A proline in one of the target's loops sat at the centre of this site, with aromatic and aliphatic side chains of the starting binder gathered around it. The target was a HigB family toxin from a type II toxin-antitoxin system of a Parachlamydiaceae bacterium, and the binder was a nanobody. However plausible they look, the structures and binding effects here were all computed, not measured.

Target: MRIITKRSITECWNRYPDSKPSLAIWEERMYMADCRNHEELKKIFSTADYIPNPYFKHLTLFNIKGNDYRLGVDIFFNTGHIFLKWFGKHSEYDNINFTKLSNEGFRLC

Starting nanobody: QVQLQESGGGLVQAGGSLRLSCAASGSTSGIIYTGWYRQAPGKEREFVAGIESNGKTLYADSVKGRFTISRDNDTVYLQMNSLKPEDTAVYYCAAVKRHRSRGGRISGYWGQGTQVTVSS

In silico complex, binder last:
């Protein structure tokens, strides 16, 4: 599967340099993945959380470097494309206002 | 730790009505969003309607004016009026929970689905 905005993952680990090894591993595993749905994805990423929302196709949250960071993506299984939406510390994730589940309220850092 | 059980699906003639119910059970404290989604054969799952914990409602354009989402305690309803053959799908209930004890972690929960069939 393919990340469409590769510049965005570089921005993520530039903001949090200690996340770079774990993000690089996540990116490599995601690149090698060939998933048609969330059930297949969860076999590769057992902690992946499929989050219902009105705005994204398949909003999915990943743990990066244990519980230190959360990575939010939108997945288009029909094309194999992945859009990075949010990356930050677990505590920063707690401050997201999920009553505004939109592109405006859920942005990559 | 949240279980969602859908009911109220079935076969109906075009122009008819159905009322879907989603009963939430288990650790339901901290649910911030409940929604209805549908999946027709050979299509991806799509958003239908949602209700936030503050009572704000959201609808897909394709169902506005025909469908109404509401909540009564731990049960969320989808009233479906003026049904069309294009509304034929498996309808899924889904919820989002914020876990205060896990640093505000968000988790998604999905029901098993209920079939809605609209004949012409």
């Amino acid at each position: 599967m393919r990340i469409i905005t590769k510049r965005s993952i570089t921005e993520c680990w530039n903001r949090y340099p200690d996340s770079k090894p774990s993000l690089a591993i996540w990116e490599e595993r995601m690149y090698m993945a060939d998933c048609r749905n969330h059930e297949e994805l969860k076999k590769i990423f057992s902690t992946a959380d499929y989050i219902p929302n009105p705005y994204f196709k398949h909003l999915t949250l990943f743990n990066i470097k244990g519980n230190d960071y959360r990575l939010g993506v939108d997945i288009f299984f029909n094309t194999g494309h992945i859009f990075l939406k949010w990356f930050g510390k677990h505590s920063e994730y707690d401050n997201i206002n999920f009553t505004k589940l939109s592109n405006e309220g859920f942005r990559l850092c | 730790q949240v279980q969602l059980q859908e009911s109220g699906g079935g076969l109906v003639q075009a122009g008819g009505s159905l009322r879907l119910s989603c009963a939430a059970s288990g650790s339901t404290s901290g649910i911030i969003y409940t929604g209805w989604y549908r999946q027709a054969p050979g299509k991806e799952r799509e958003f239908v309607a949602g209700i936030e914990s503050n009572g704000k409602t959201l609808y897909a354009d394709s169902v506005k004016g025909r469908f109404t989402i509401s909540r009564d305690n731990d049960t969320v309803y989808l009233q479906m009026n003026s049904l069309k053959p294009e509304d034929t799908a498996v309808y899924y209930c889904a919820a989002v929970k914020r876990h205060r004890s896990r640093g505000g972690r968000i988790s998604g929960y999905w029901g098993q689905g209920t079939q809605v069939t609209v004949s012409s």

Numbering runs sequentially along each chain, without any antibody scheme. The proline was target P52, contacted by binder Y33, Y37, A94, V96 and W110. The rest of CDR3 reached toward target D49, R70, H90, Y93, D94 and F98. Every swap below was in the binder.

The first design combined R102G and G104R in CDR3, and was predicted to bind about as tightly as the starting nanobody. Position 102 lost its backbone hydrogen bond to target H90, while 104 traded a backbone hydrogen bond to target D94 for packing against it. Binder R105 also no longer sat near the like charge of target R70, so losses and gains may have cancelled.

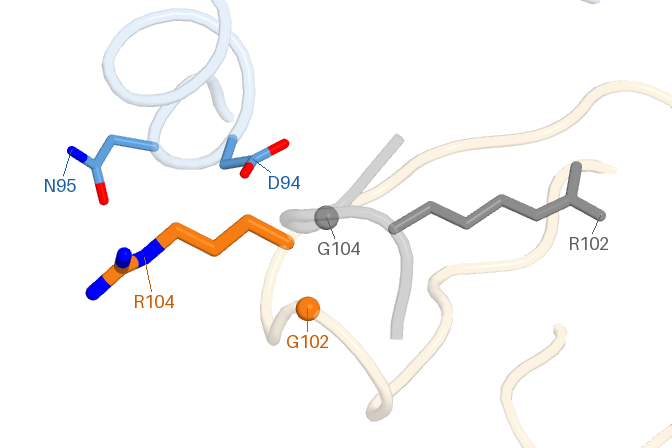
G104R and R102G near target D94 and N95, with old side chains in gray, new ones in orange and target residues in blue. Throughout, dashed lines are the polar contacts of just the one model drawn; a bond that most other predictions lack is treated as absent in the text.

With R102Y and G108K, predicted affinity came out far behind the start. Binder R102 had hydrogen-bonded through its backbone to target H90, and G108 had lain lightly against target Y50, I51 and P52. The variant had no reliable pose to inspect. Position 102 had just tolerated glycine, so a long lysine crowding 108 was the likelier problem.

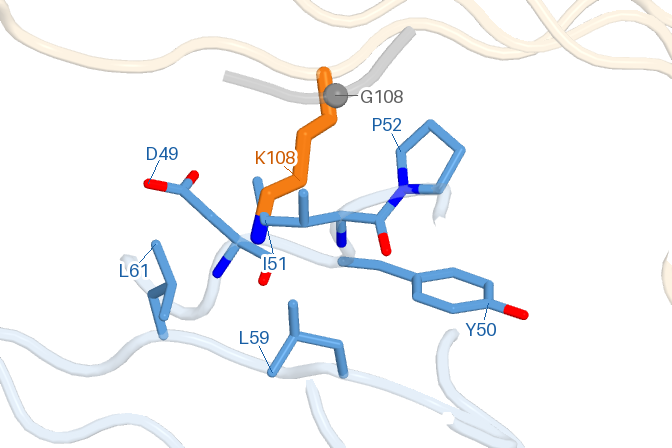
G108K laid onto the earlier design's pose, with target D49, Y50, I51, P52, L59 and L61.

Introducing Y33R and R102S produced no net change in predicted binding. In CDR1, the tyrosine had rested on target P52 and P54, whereas the arginine lay against target T99. Serine at 102 kept no lasting contact. Apparently neither the ring at 33 nor the bond to target H90 was indispensable.

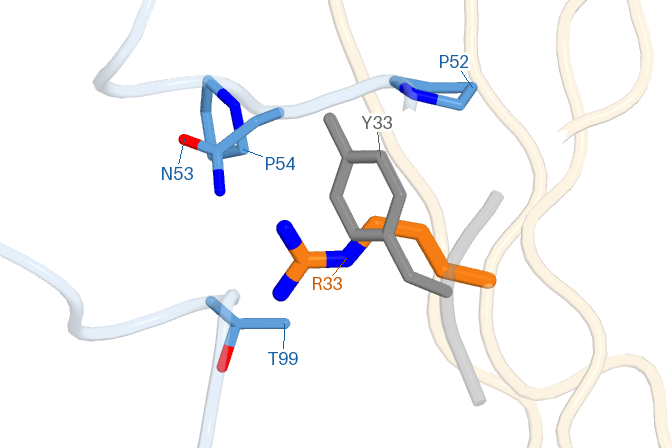
Y33R with target P52, N53, P54 and T99.

The design carrying L58M and S107T was modelled as binding about as well as the start. In CDR2, leucine 58 had only grazed target P54 and Y55, and the flexible methionine settled against P54. Position 107 skimmed target I51 as either serine or threonine. The extra nonpolar contact seemed too little to matter.

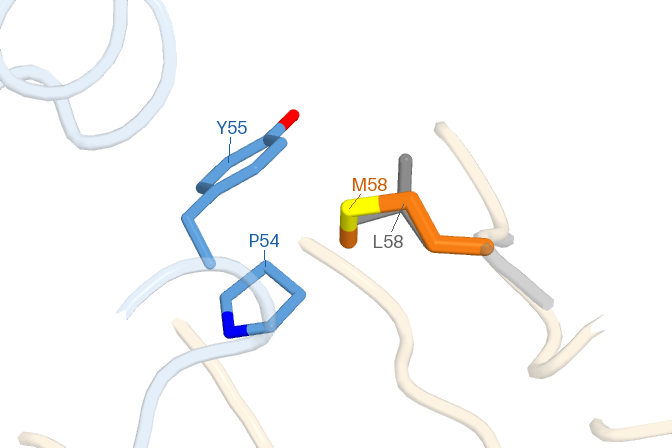
L58M beside target P54 and Y55.

For A94G with I106L, computed affinity came out ahead, and this became the best design so far. Removing the methyl group at the base of CDR3 left position 94 only brushing target P52. At 106, isoleucine had contacted target Y93 and F98, while leucine met target I96. Leucine branches farther from the backbone and may have suited this hydrophobic patch, but the contacts did not clearly explain the gain or say which swap supplied it.

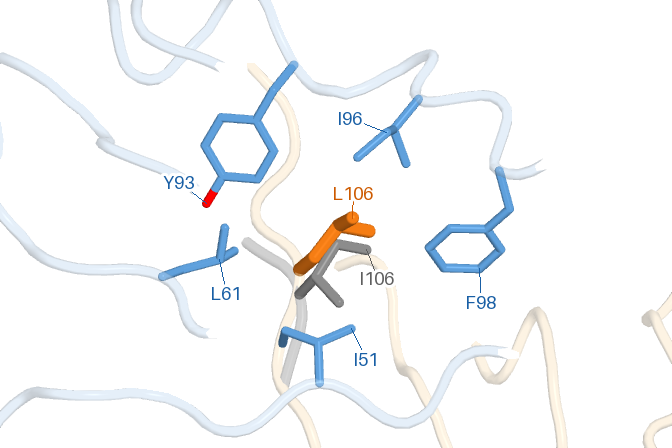
I106L among target I51, L61, Y93, I96 and F98.

Added to that design, G104H and G108E produced a large loss in predicted binding. Binder G104 had made only glancing contact with target H90, Y93 and D94, but the backbone of G108 now hydrogen-bonded to target D49. No dependable pose emerged. Position 104 had already accepted arginine, which pointed toward 108, where glutamate would bring both bulk and negative charge up against an aspartate.

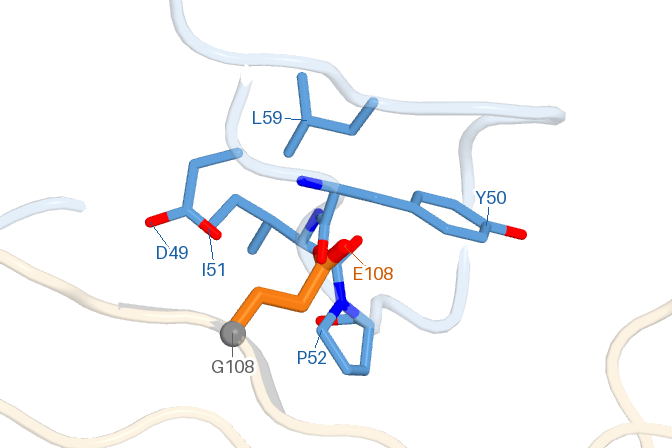
G108E laid onto the earlier design's pose, with target D49, Y50, I51, P52 and L59.

The G104A and R105T variant was expected to bind about as tightly as the best design so far. Binder R105 had lain against target H90 and R70, putting two positive charges close together. Threonine instead hydrogen-bonded to R70 and touched target Y93. Alanine 104 gained contact with target D94, while binder R98 lost it. Relieving the repulsion was evidently not enough in this pairing.

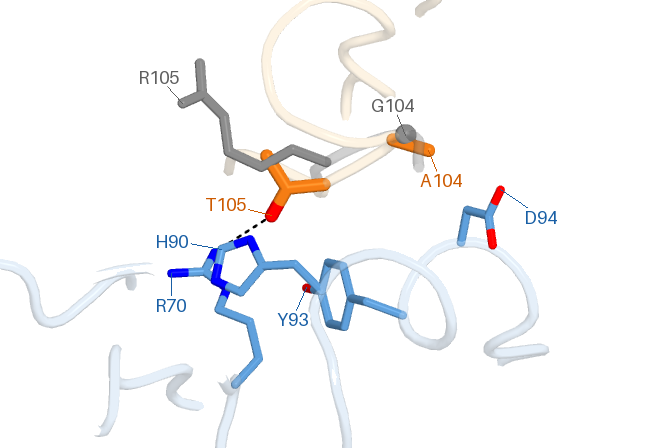
R105T and G104A with target R70, H90, Y93 and D94.

Predicted affinity for S107A with Y109H came out even with the best design so far. Before and after, position 107 only skirted target D49 and I51, and 109 only skirted target P52. Both flanked G108, but their side chains seemed to contribute little.

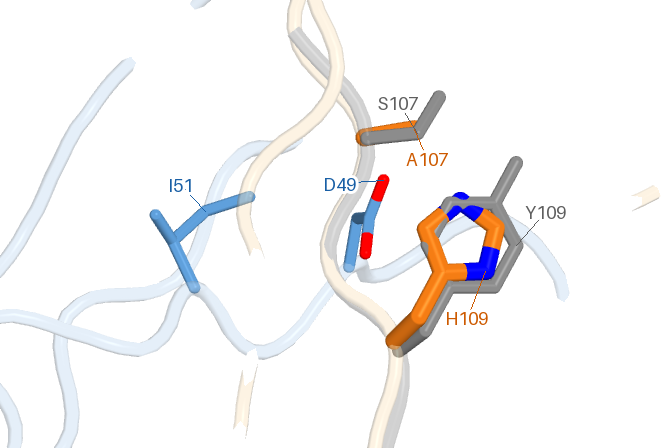
S107A and Y109H near target D49 and I51.

Introducing L58H and R105W produced a gain in predicted binding, and both swaps were carried forward. Histidine 58 packed against target P54 and Y55, which leucine had hardly reached. Tryptophan 105 kept the contacts with target R70 and H90, added Y93 and removed the like-charge pairing. A broad, neutral ring can lie against arginine and aromatic side chains, which plausibly gave it an advantage over the small threonine, though the two swaps were not tested apart.

Elsewhere, binder E52 gained a hydrogen bond to target Y55 and binder V96 reached target F98. Binder Y37 stopped packing against target N53, and binder R98 against target D94.

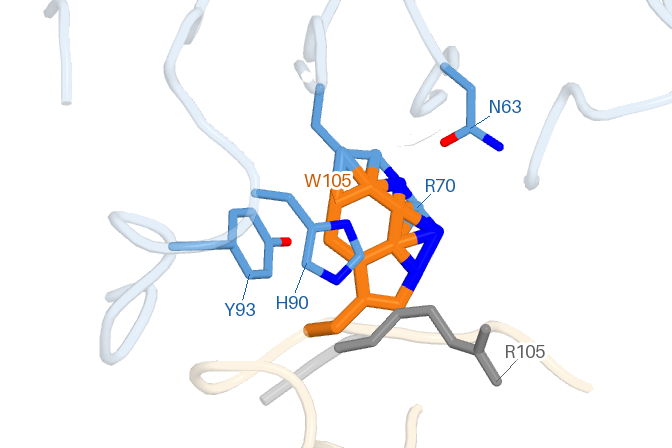
R105W with target N63, R70, H90 and Y93.

The design with R98K and R100P was predicted to bind as tightly as the new best. Arginine 98 had been only loosely associated with target D94 and N95, whereas lysine packed against N95 and hydrogen-bonded to it. Position 100 had no persistent contact either way. An exposed hydrogen bond competes with water, which may be why this one bought nothing.

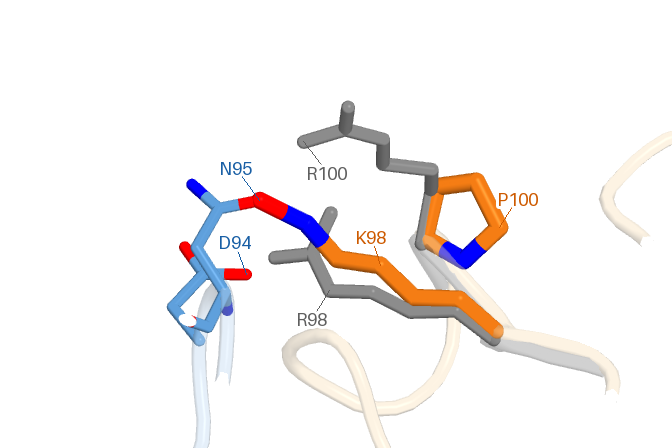
R98K and R100P near target D94 and N95.

With R98Q and G108D, computed affinity fell far behind the best design so far. Binder R98 had been at the fringe of target D94 and N95, while G108 had its backbone bond to target D49. The variant could not be placed with confidence. Aspartate beside D49 should be unfavourable, but lysine had fared badly at 108 too, suggesting a problem of space or backbone shape beyond charge.

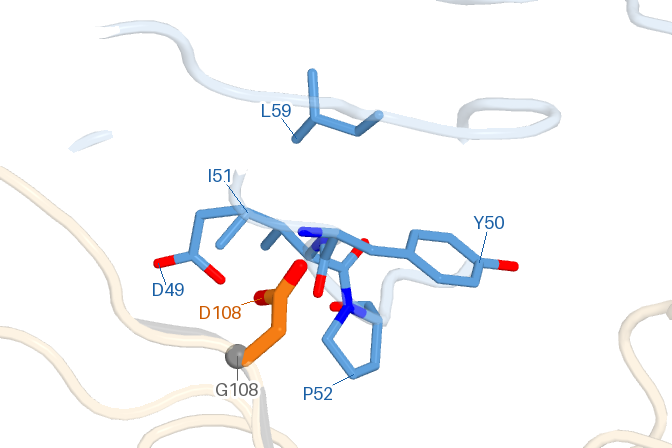
G108D laid onto the earlier design's pose, with target D49, Y50, I51, P52 and L59.

Together, G104N and L106V made no net difference to modelled binding. Asparagine packed against target D94, which glycine had only brushed. Leucine 106 had been resting on target Y93, and the shorter valine instead made a backbone hydrogen bond to target R70. Binder E44 gained a hydrogen bond to the backbone of target N78, and binder E52 lost its bond to target Y55. It looked like an even trade.

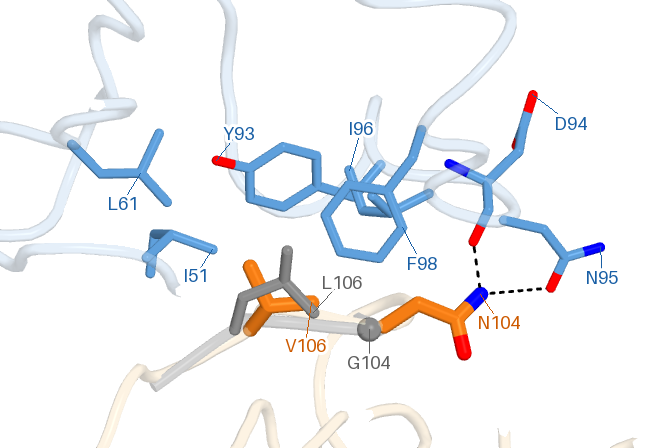
L106V and G104N with target I51, L61, Y93, D94, N95, I96 and F98.

The Y33F and L106A variant was predicted to bind less tightly than the best design so far. Phenylalanine kept the tyrosine's contacts with target P52, N53 and P54, and alanine still touched target Y93. Binder E52 again lost its bond to target Y55, but that had also happened without penalty in the previous design. Alanine probably filled the hydrophobic patch too poorly, although the contacts alone did not show this.

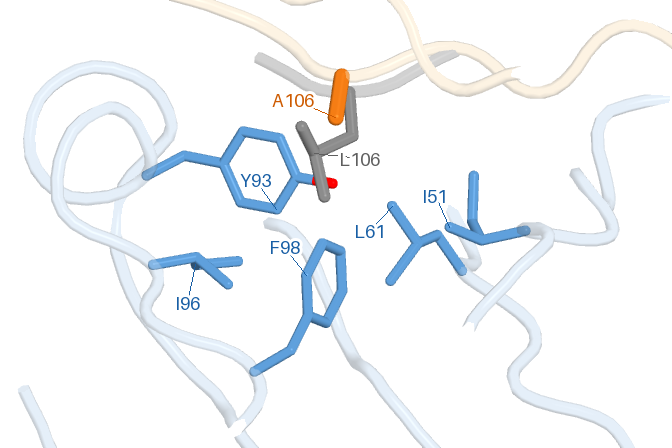
L106A among target I51, L61, Y93, I96 and F98.

For G94M with G104D, predicted affinity came out far behind. The glycines had made only slight contact, 94 with target P52 and 104 with target Y93 and D94, and the variant gave no trustworthy pose. Methionine may have overfilled the space by the proline, or aspartate may have been repelled by target D94. Either could have been enough.

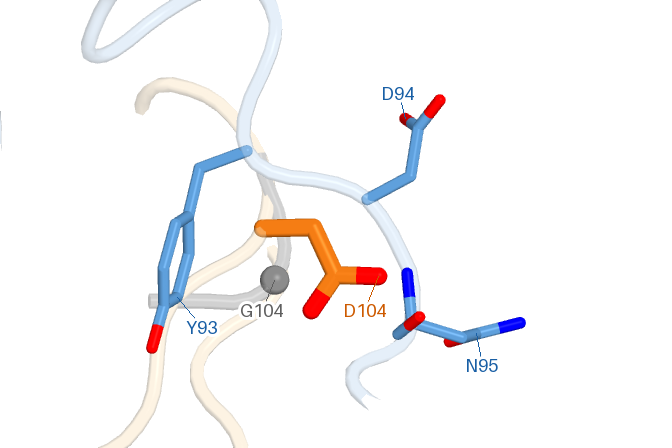
G104D laid onto the earlier design's pose, with target Y93, D94 and N95.

Introduced together, Y33F and R98Q produced a gain in predicted binding and gave a new best design so far. Phenylalanine 33 held on to target P52, N53 and P54 and added target F98, a good partner for a ring without a hydroxyl. Glutamine 98 packed against target N95 and I96, where arginine had only grazed D94 and N95. Binder F47 lost contact with target P54. Neither swap could take sole credit, but their success here suggested that L106A and G108D had caused the earlier losses.

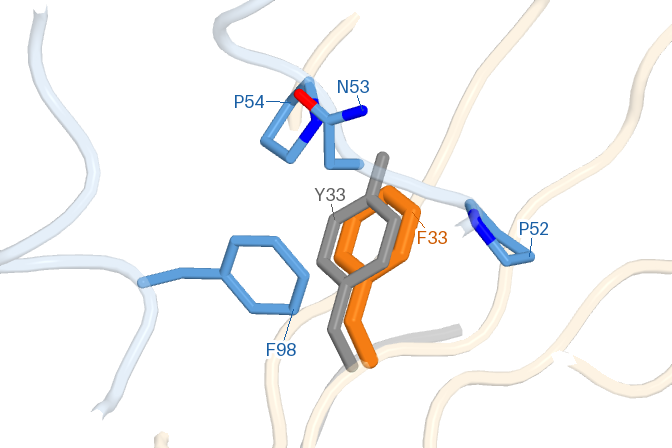
Y33F with target P52, N53, P54 and F98.

The design combining G94F and G103P was modelled as binding far less tightly than that one, and had no credible pose. Binder G94 had just touched target P52, and G103 had shared a backbone-to-backbone hydrogen bond with target D94. Proline has no amide hydrogen and restricts the loop's shape, while phenylalanine, like methionine before it, may have been too large at 94.

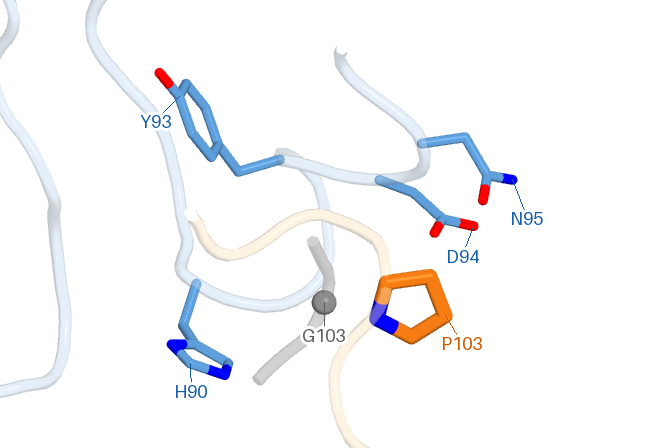
G103P laid onto the earlier design's pose, with target H90, Y93, D94 and N95.

The best design overall therefore carried Y33F, L58H, A94G, R98Q, R105W and I106L. It had a confidently modelled interface and was predicted to bind far better than the start.

Final nanobody: QVQLQESGGGLVQAGGSLRLSCAASGSTSGIIFTGWYRQAPGKEREFVAGIESNGKTHYADSVKGRFTISRDNDTVYLQMNSLKPEDTAVYYCGAVKQHRSRGGWLSGYWGQGTQVTVSS

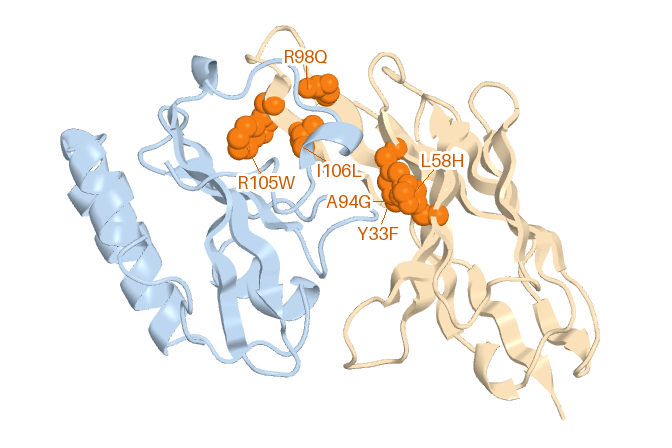
The whole final complex, with the target pale blue, the binder pale orange and side chains that differ from the start as orange spheres.

Taken together, the predictions favoured a largely aromatic surface over the target loop from Y50 to Y55. Binder F33, Y37 and W110 surrounded target P52, with Y37 and W110 also hydrogen-bonding to the loop's backbone, while binder H58 covered target P54 and Y55. At the edge, framework Q39 and R45 made polar contacts with target E39.

In CDR3, the predictions favoured a large neutral ring at 105 against target L61, R70, H90 and Y93. They also favoured branched aliphatic side chains at 96 and 106 around target I51, and glutamine at 98 against target N95 and I96. Positions 100, 102, 107 and 109 accepted at least some substitutions, and 104 took alanine, asparagine or arginine.

The changes to avoid were inferred from paired swaps: replacing G108 beside target D49, putting bulk at 94, shrinking 106 to alanine and, less certainly, placing an acid at 104 or a proline at 103. Above all, the predictions favoured keeping glycine wherever the binder's backbone came close enough to bond to the target, at 108 and probably 103, and keeping 94 small.